The target is a DUF1893 domain-containing protein from a Candidatus Bathyarchaeota archaeon: MKDLKLAEQRLKEKNFNLLIVKDGETIFATKSQGIRGLLQAIEKIGKQLRGSSVADRIVGRAAALLCAYFKASSVFAVTLSEEGEKMLKENEISYRFENRVPNILNYKRTDICPFEKHVMKLTKPEEAYEKLKSFIDSQN

The starting binder is a nanobody, numbered sequentially along its chain: QVQLVESGGGLVQVGGSLRLSCVVSGSDFALYMVGWYRQAPGKRREMVADILFDGDTLYAGSVKGRFTISRDNAKKTSYLQMNNVKPEDTGVYYCRLVDRGTYWGQGTQVTVSS

Structure prediction before any mutation:
């Protein structure tokens, strides 16, 4: 859709990690790493996220479940994991990607990303949101 | 209630400069993205610049290098510095705030004359 193409374009032009478009306009963007950006978007703009088009550099299971939580219309991922794709499909979110990988790794590339571990067995978007938010809150 | 009031529009010569201001009330301004859009007669409204809560910026290709968006959180104000203006910069400039909704100002006219 036009919104998803716009989100992809703007994500790449300034090296954002996350950029969200709705009704032809950017409503959120950040260079924050990991799923912290999606949690920030949910907290700051809430229900305006419903039906939005999300461009994200890295989409795993956690990011896909958060997109399902706020009912995104579509997702573009520079890198999409197998579990991320599964969750997007199961939640009927349209998507495109550039690269597909088995897993999203931690910063040092020594293990699976901690956020991915936290949602490994979850299928319900609401539960994923609560777990991920609790995990980030515990890090502070 | 969120209100946005633009000022600083007017007539400016080609190659000149103009500074637009947008004062925001009724919102926790520092937490949210603010932007400037413009609309020429008979054309669709287009993005000019956005400034995020953390200070990162986005610019339309047509204004990159010539326009600068900034914010002063203490004054709840966003600025658009327009330098080296061109005839195609003529239009109504709207300030935008994105919190849980999207809010627009009334607009300020910028007219670039030769």
């Amino acid at each position: 859709m036009k919104d998803l193409k716009l989100a992809e374009q703007r994500l790449k032009e300034k090296n954002f990690n996350l950029l969200i478009v709705k009704d032809g306009e950017t409503i959120f963007a950040t260079k924050s790493q990991g799923i912290r950006g999606l949690l920030q978007a949910i907290e700051k703009i809430g229900k305006q996220l419903r039906g939005s088009s999300v461009a994200d550099r890295i989409v795993g299971r956690a990011a896909a479940l958060l997109c399902a939580y706020f009912k995104a219309s579509s997702v573009f991922a520079v890198t999409l994991s197998e579990e991320g794709e599964k969750m997007l499909k199961e939640n009927e979110i349209s998507y495109r990607f550039e690269n597909r990988v088995p897993n999203i790794l931690n910063y040092k590339r020594t293990d699976i990303c901690p956020f991915e571990k936290h949602v490994m067995k979850l299928t319900k978007p609401e539960e994923a949101y609560e777990k991920l938010k609790s995990f980030i809150d515990s890090q502070n | 209630q969120v209100q946005l009031v633009e000022s600083g529009g007017g007539l400016v010569q080609v190659g000149g400069s103009l500074r637009l201001s947008c004062v925001v009330s009724g919102s926790d301004f520092a937490l949210y993205m603010v932007g400037w859009y413009r609309q020429a007669p008979g054309k669709r409204r287009e993005m000019v610049a956005d400034i995020l809560f953390d200070g990162d910026t986005l610019y339309a290709g047509s204004v990159k290098g010539r326009f600068t968006i900034s914010r002063d959180n203490a004054k709840k104000t966003s600025y658009l510095q327009m330098n080296n203006v061109k005839p195609e910069d003529t239009g109504v400039y709207y300030c935008r705030l994105v919190d849980r909704g999207t809010y627009w100002g009334q607009g300020t006219q910028v007219t670039v004359s030769s």

The site includes a target strand bearing Glu25 to Ala29, nearby Phe16 and Lys31, and a helical stretch from Glu43 to Gln48. The nanobody's CDR2 covers Phe16, CDR1 reaches Lys44, and CDR3 spans strand and helix. All structures and outcomes here are predictions, with no binding measurements behind them.

## Mutant 1

Owing to Asp99Tyr in CDR3, the complex is predicted to stay about as strong as before. Asp99 hydrogen-bonds through its backbone to target Gln48, whereas tyrosine rests against target Lys44. Neighbouring contacts come and go, apparently cancelling out, and the starting design stays.

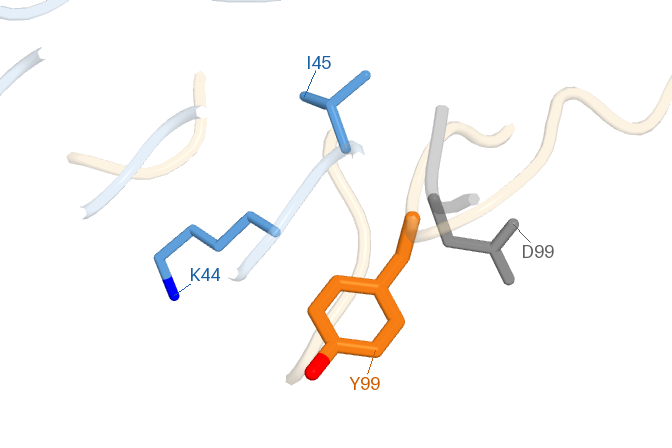
Asp99Tyr near target Lys44 and Ile45, with the old side chain gray, the new one orange and target residues blue. Each close-up shows one of several predicted models, with close polar atoms joined by dashes; some don't hold up in repeat predictions, and the text doesn't count them.

## Mutant 2

Under Arg100Lys in CDR3, the modelled interface becomes stronger. Lysine keeps arginine's hydrogen bond to the target's Glu43 backbone and its contact with Ile45, and adds contact with Lys44. The binder's Gly101 also gains a backbone hydrogen bond to target Gln48. The slimmer side chain may fit the helix more closely, and it is carried forward.

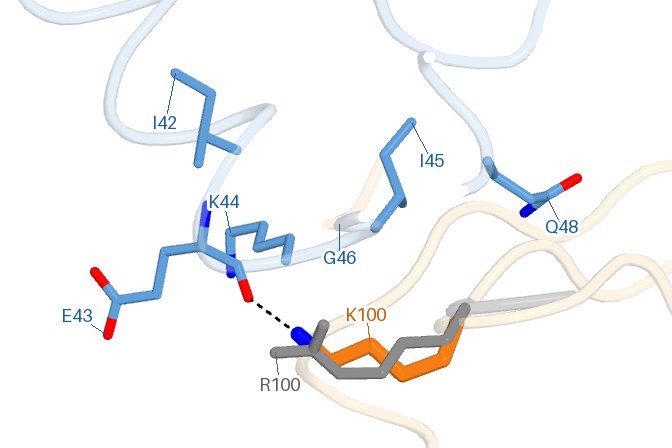
Arg100Lys beside target Glu43, Lys44 and Ile45.

## Mutant 3

The Leu31Asp mutant's predicted affinity is about the same as that of the best design so far. This CDR1 position trades a backbone hydrogen bond to target Lys44 for a salt bridge with it, seemingly an even exchange. Leu31 stays.

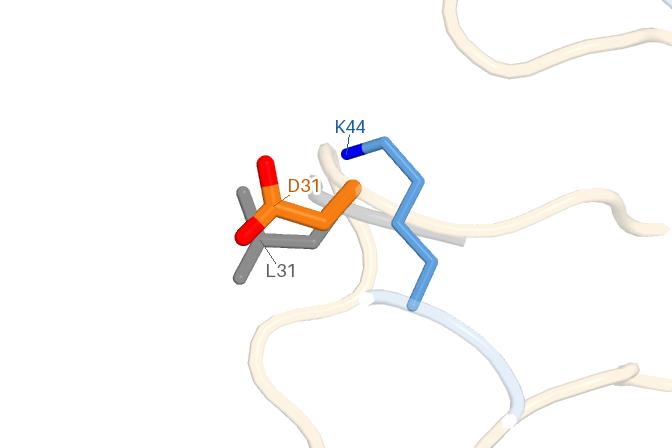
Leu31Asp beside target Lys44.

## Mutant 4

With Phe53Ser in CDR2 and Asp99Glu in CDR3, the binder is expected to gain affinity. Serine gives up the ring's contact with target Phe28 and only grazes Lys44, while Glu99 keeps the backbone bond to target Gln48. A new salt bridge between binder Lys64 and target Glu13 may help. Neither edit can be credited alone, and both are kept.

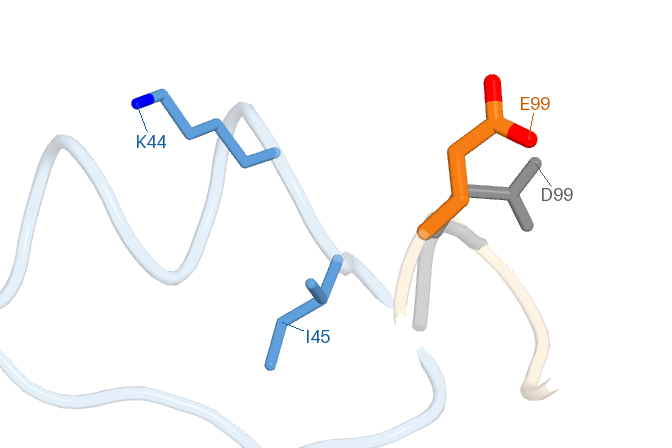
Asp99Glu near target Lys44 and Ile45.

## Mutant 5

With Lys100Arg, the complex keeps roughly its predicted strength. Arginine still binds the target's Glu43 backbone and touches Ile45, but the Lys44 contact goes, as does binder Gly101's bond to Gln48. Lysine's earlier advantage may therefore depend on its surroundings. Lys100 stays.

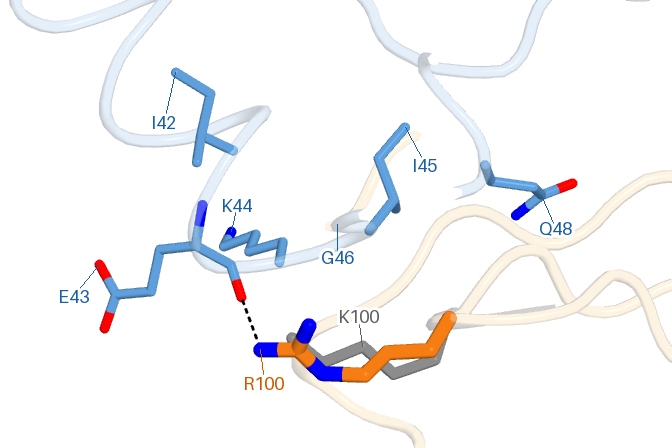
Lys100Arg beside target Glu43, Lys44 and Ile45.

## Mutant 6

Under Leu52Lys in CDR2, the predicted interface becomes much weaker. Leucine lies against target Phe16 and Ala29, and with lysine the binder cannot be placed reliably. Burying a charge on this nonpolar patch is the likely cost.

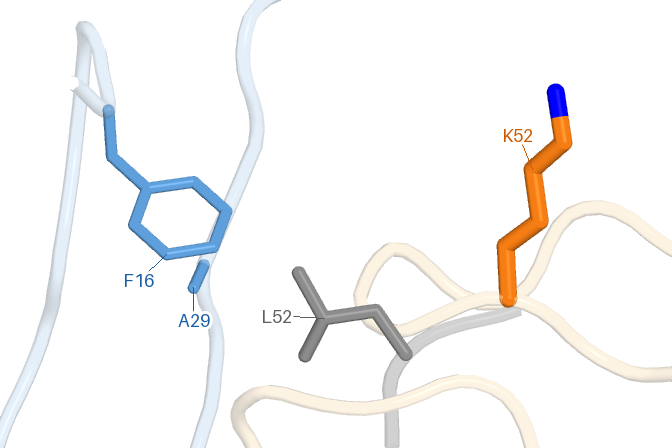
Leu52Lys at target Phe16 and Ala29.

## Mutant 7

The Tyr32Gln mutant's computed affinity is lower than that of the best design so far. The CDR1 tyrosine leans on target Lys44, but glutamine finds no lasting partner. Binder residues 31, 100 and 101 also lose contacts along the helix, suggesting that the ring steadies this whole edge.

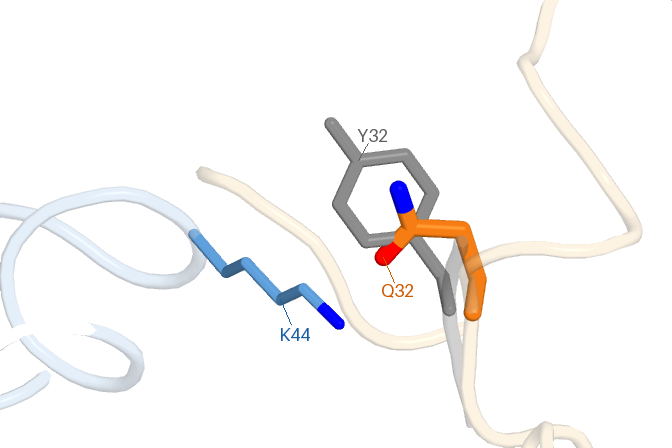
Tyr32Gln near target Lys44.

## Mutant 8

With Ser53Gly and Thr102Asp, the binder is expected to lose much affinity. Glycine drops serine's faint contact with target Lys44. In CDR3, Thr102's hydrogen bond to target Gln48 gives way to a carboxylate near target Glu25, and binder Lys100 loses contact with Lys44 and Ile45. Repulsion between the acids is plausible, though glycine may also loosen CDR2.

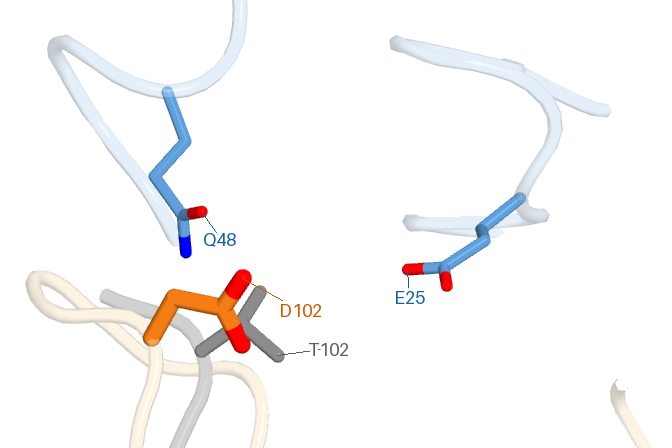
Thr102Asp with target Glu25 and Gln48.

## Mutant 9

Owing to Tyr32Phe and Leu52Glu together, the modelled complex weakens sharply. No dependable binding arrangement emerges. Phenylalanine preserves the ring that meets target Lys44, so suspicion falls on the charge introduced at target Phe16 and Ala29. The loss of the tyrosine hydroxyl is not tested separately, however.

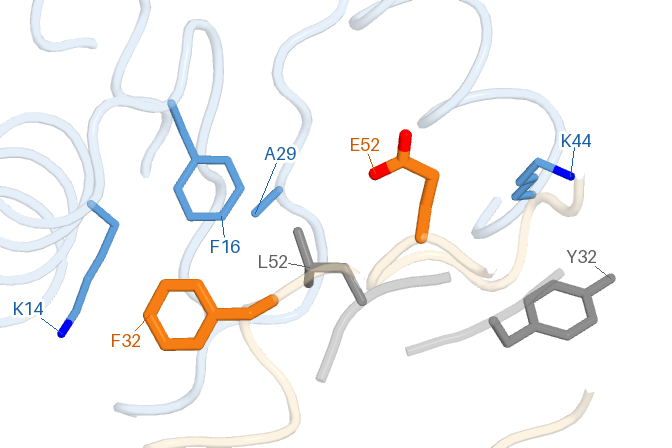
Leu52Glu and Tyr32Phe with target Phe16, Ala29 and Lys44.

## Mutant 10

Under Asp56Ile in CDR2, the predicted interface becomes weaker. Isoleucine still touches target Phe16 and Lys31 but cannot form aspartate's salt bridge with Lys31. Binder Gly101's bond to Gln48 also goes, but mutant 5 tolerates that, so the missing charge is the likelier cause.

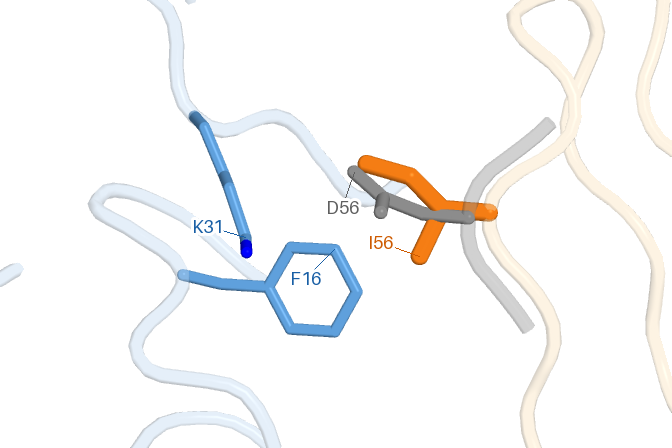
Asp56Ile against target Phe16 and Lys31.

## Mutant 11

With Ser53Trp and Lys100Asp, predicted affinity is lower than for the best design so far. Tryptophan restores aromatic contact with target Phe28 and Lys44. The short Asp100, though, only skims the helix and loses the bond to the target's Glu43 backbone, whose carbonyl needs a donor. The salt bridge from binder Lys64 to target Glu13 also disappears, and the added ring evidently does not compensate.

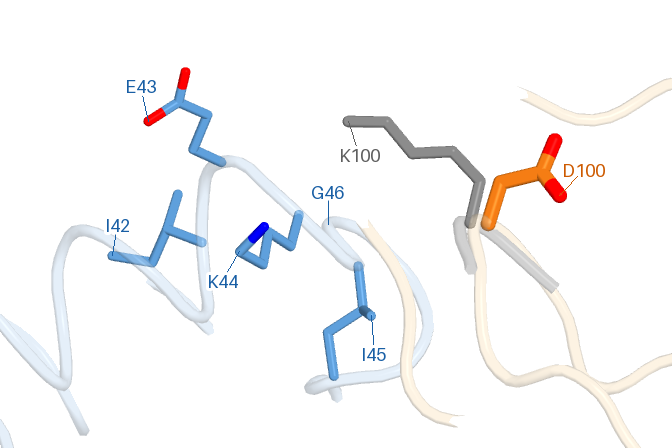
Lys100Asp beside target Glu43, Lys44 and Ile45.

## Mutant 12

The mutant with Thr57Pro and Glu99Leu is expected to lose much affinity. Proline removes a by now marginal CDR2 contact with target Lys14. Leu99 keeps the backbone bond to target Gln48, but binder Lys100 loses its bond to Glu43. These changes seem small for such a drop, and proline may also strain the loop.

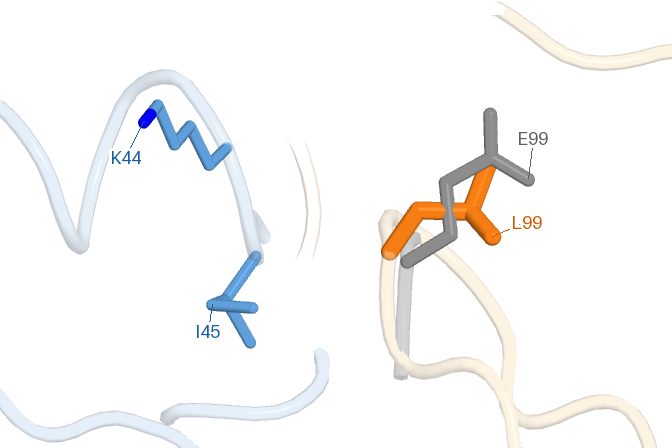
Glu99Leu near target Lys44 and Ile45.

## Mutant 13

Owing to Val98Tyr and Lys100Gln in CDR3, the computed complex weakens greatly. The binder's position becomes uncertain, so new contacts cannot be read. Tyrosine may be too bulky where valine meets target Ile27, and glutamine removes the positive charge near the target's Glu43 backbone. Either could be responsible.

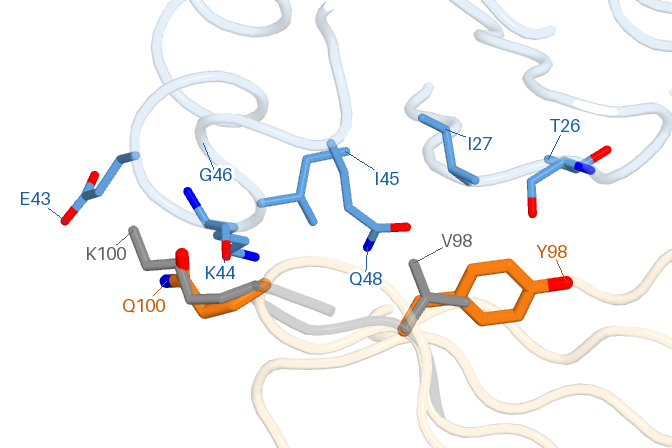
Val98Tyr and Lys100Gln laid onto the earlier design's pose, with target Ile27, Glu43, Lys44 and Ile45.

## Mutant 14

Under Leu52Phe, the modelled interface becomes neither clearly stronger nor weaker. The ring keeps target Phe16 and Ala29 and reaches Thr26, while binder Leu58 gains contact with target Arg10. The patch seems to accept extra nonpolar bulk without rewarding it, and Leu52 stays.

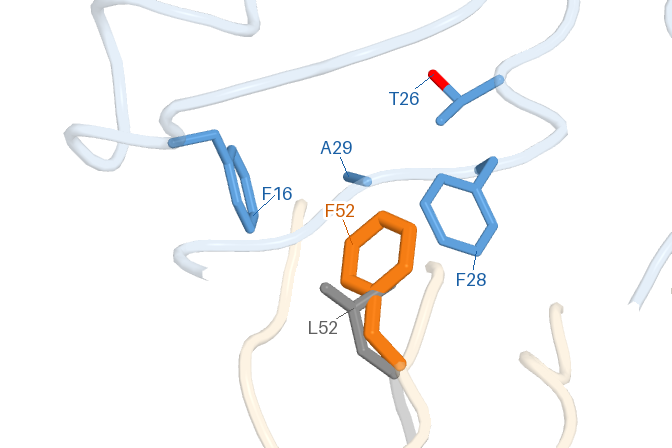
Leu52Phe with target Phe16, Thr26 and Ala29.

## Mutant 15

The Tyr32Gly mutant's predicted affinity is far below that of the best design so far. With no side chain left to meet target Lys44, no trustworthy complex emerges. Glycine fares worse than glutamine, perhaps because it also makes CDR1 more flexible.

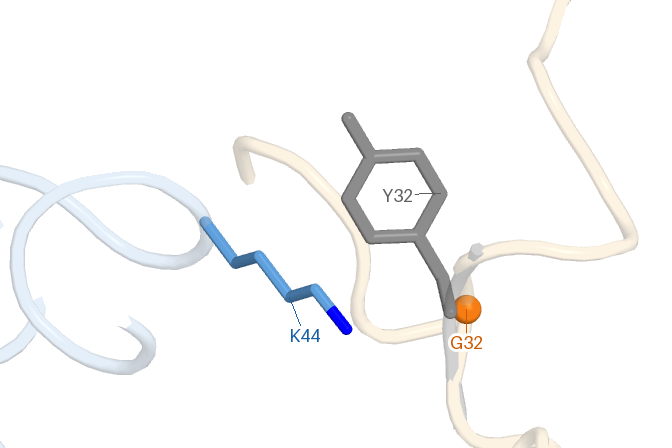
Tyr32Gly near target Lys44.

## Mutant 16

With Leu52Thr and Gly101Ile, the binder is expected to gain affinity. The smaller, uncharged threonine keeps contact with target Phe16 and Ala29. Ile101 only brushes target Gln48, giving up glycine's backbone bond. Binder Leu58 gains target Arg10, but that also happens in mutant 14 without benefit. The contacts do not explain the gain or assign it to one edit, and both are carried forward.

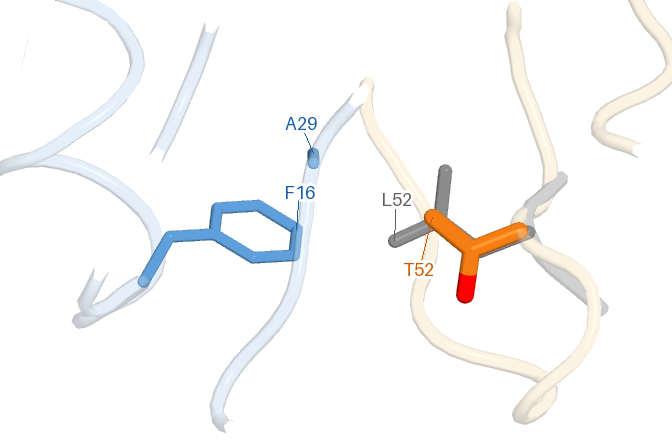
Leu52Thr against target Phe16 and Ala29.

## Mutant 17

Owing to Asp56Arg and Leu58Ile in CDR2, the predicted complex weakens sharply. The binder no longer settles into a reliable position. Arginine puts a positive charge where aspartate pairs with target Lys31, a likely source of repulsion. Isoleucine may also disturb leucine's fit against target Arg10, Phe16 and Thr26.

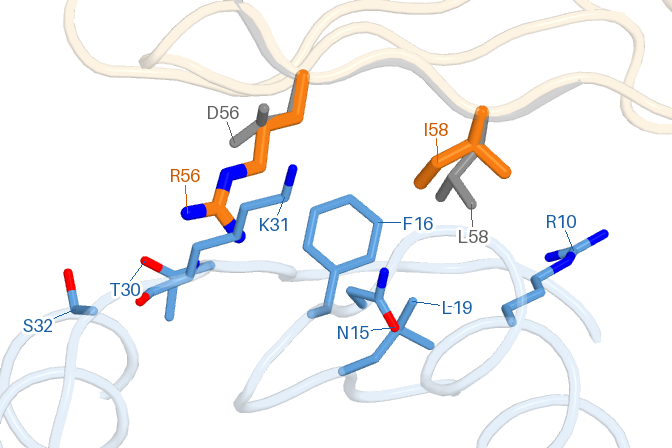
Leu58Ile and Asp56Arg laid onto the earlier design's pose, with target Arg10, Phe16 and Lys31.

## The resulting design

The best design overall is mutant 16, which carries Leu52Thr, Phe53Ser, Asp99Glu, Arg100Lys and Gly101Ile. It is predicted to bind far better than the start, with a confidently modelled interface in which Ser53 hydrogen-bonds to target Lys44.

Its sequence is: QVQLVESGGGLVQVGGSLRLSCVVSGSDFALYMVGWYRQAPGKRREMVADITSDGDTLYAGSVKGRFTISRDNAKKTSYLQMNNVKPEDTGVYYCRLVEKITYWGQGTQVTVSS

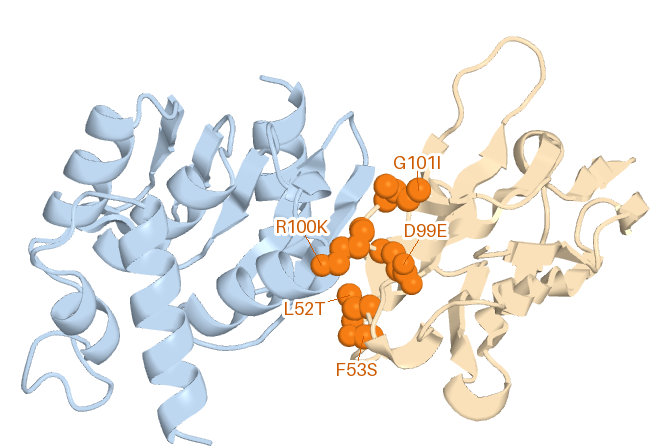
The whole final complex, with the target pale blue, the binder pale orange and side chains that differ from the start as orange spheres.

## What the target wants

Around target Phe16, the predictions favor an uncharged binder residue at 52, where threonine, leucine and phenylalanine all fit, and an aspartate at 56 to pair with target Lys31. Binder Leu58 adds to this patch.

Along the target helix, they favor tyrosine at binder position 32 against Lys44, and lysine or arginine at 100 to reach the Glu43 backbone. Binder Glu99 and Thr102 hydrogen-bond to Gln48. Positions 31 and 99 tolerate some variation, and 53 needs no ring.

On the target strand, binder Arg96 pairs with Glu25, Tyr37 lies against it, and Met33 and Val98 cover Ile27. None is varied alone, so their importance is inferred from contacts.

The predictions argue against a charge at binder position 52, removing the ring at 32 and losing the acid at 56. With less certainty, because these edits come in pairs, they also disfavor an acid at 100 or 102, proline at 57 and bulk at 98.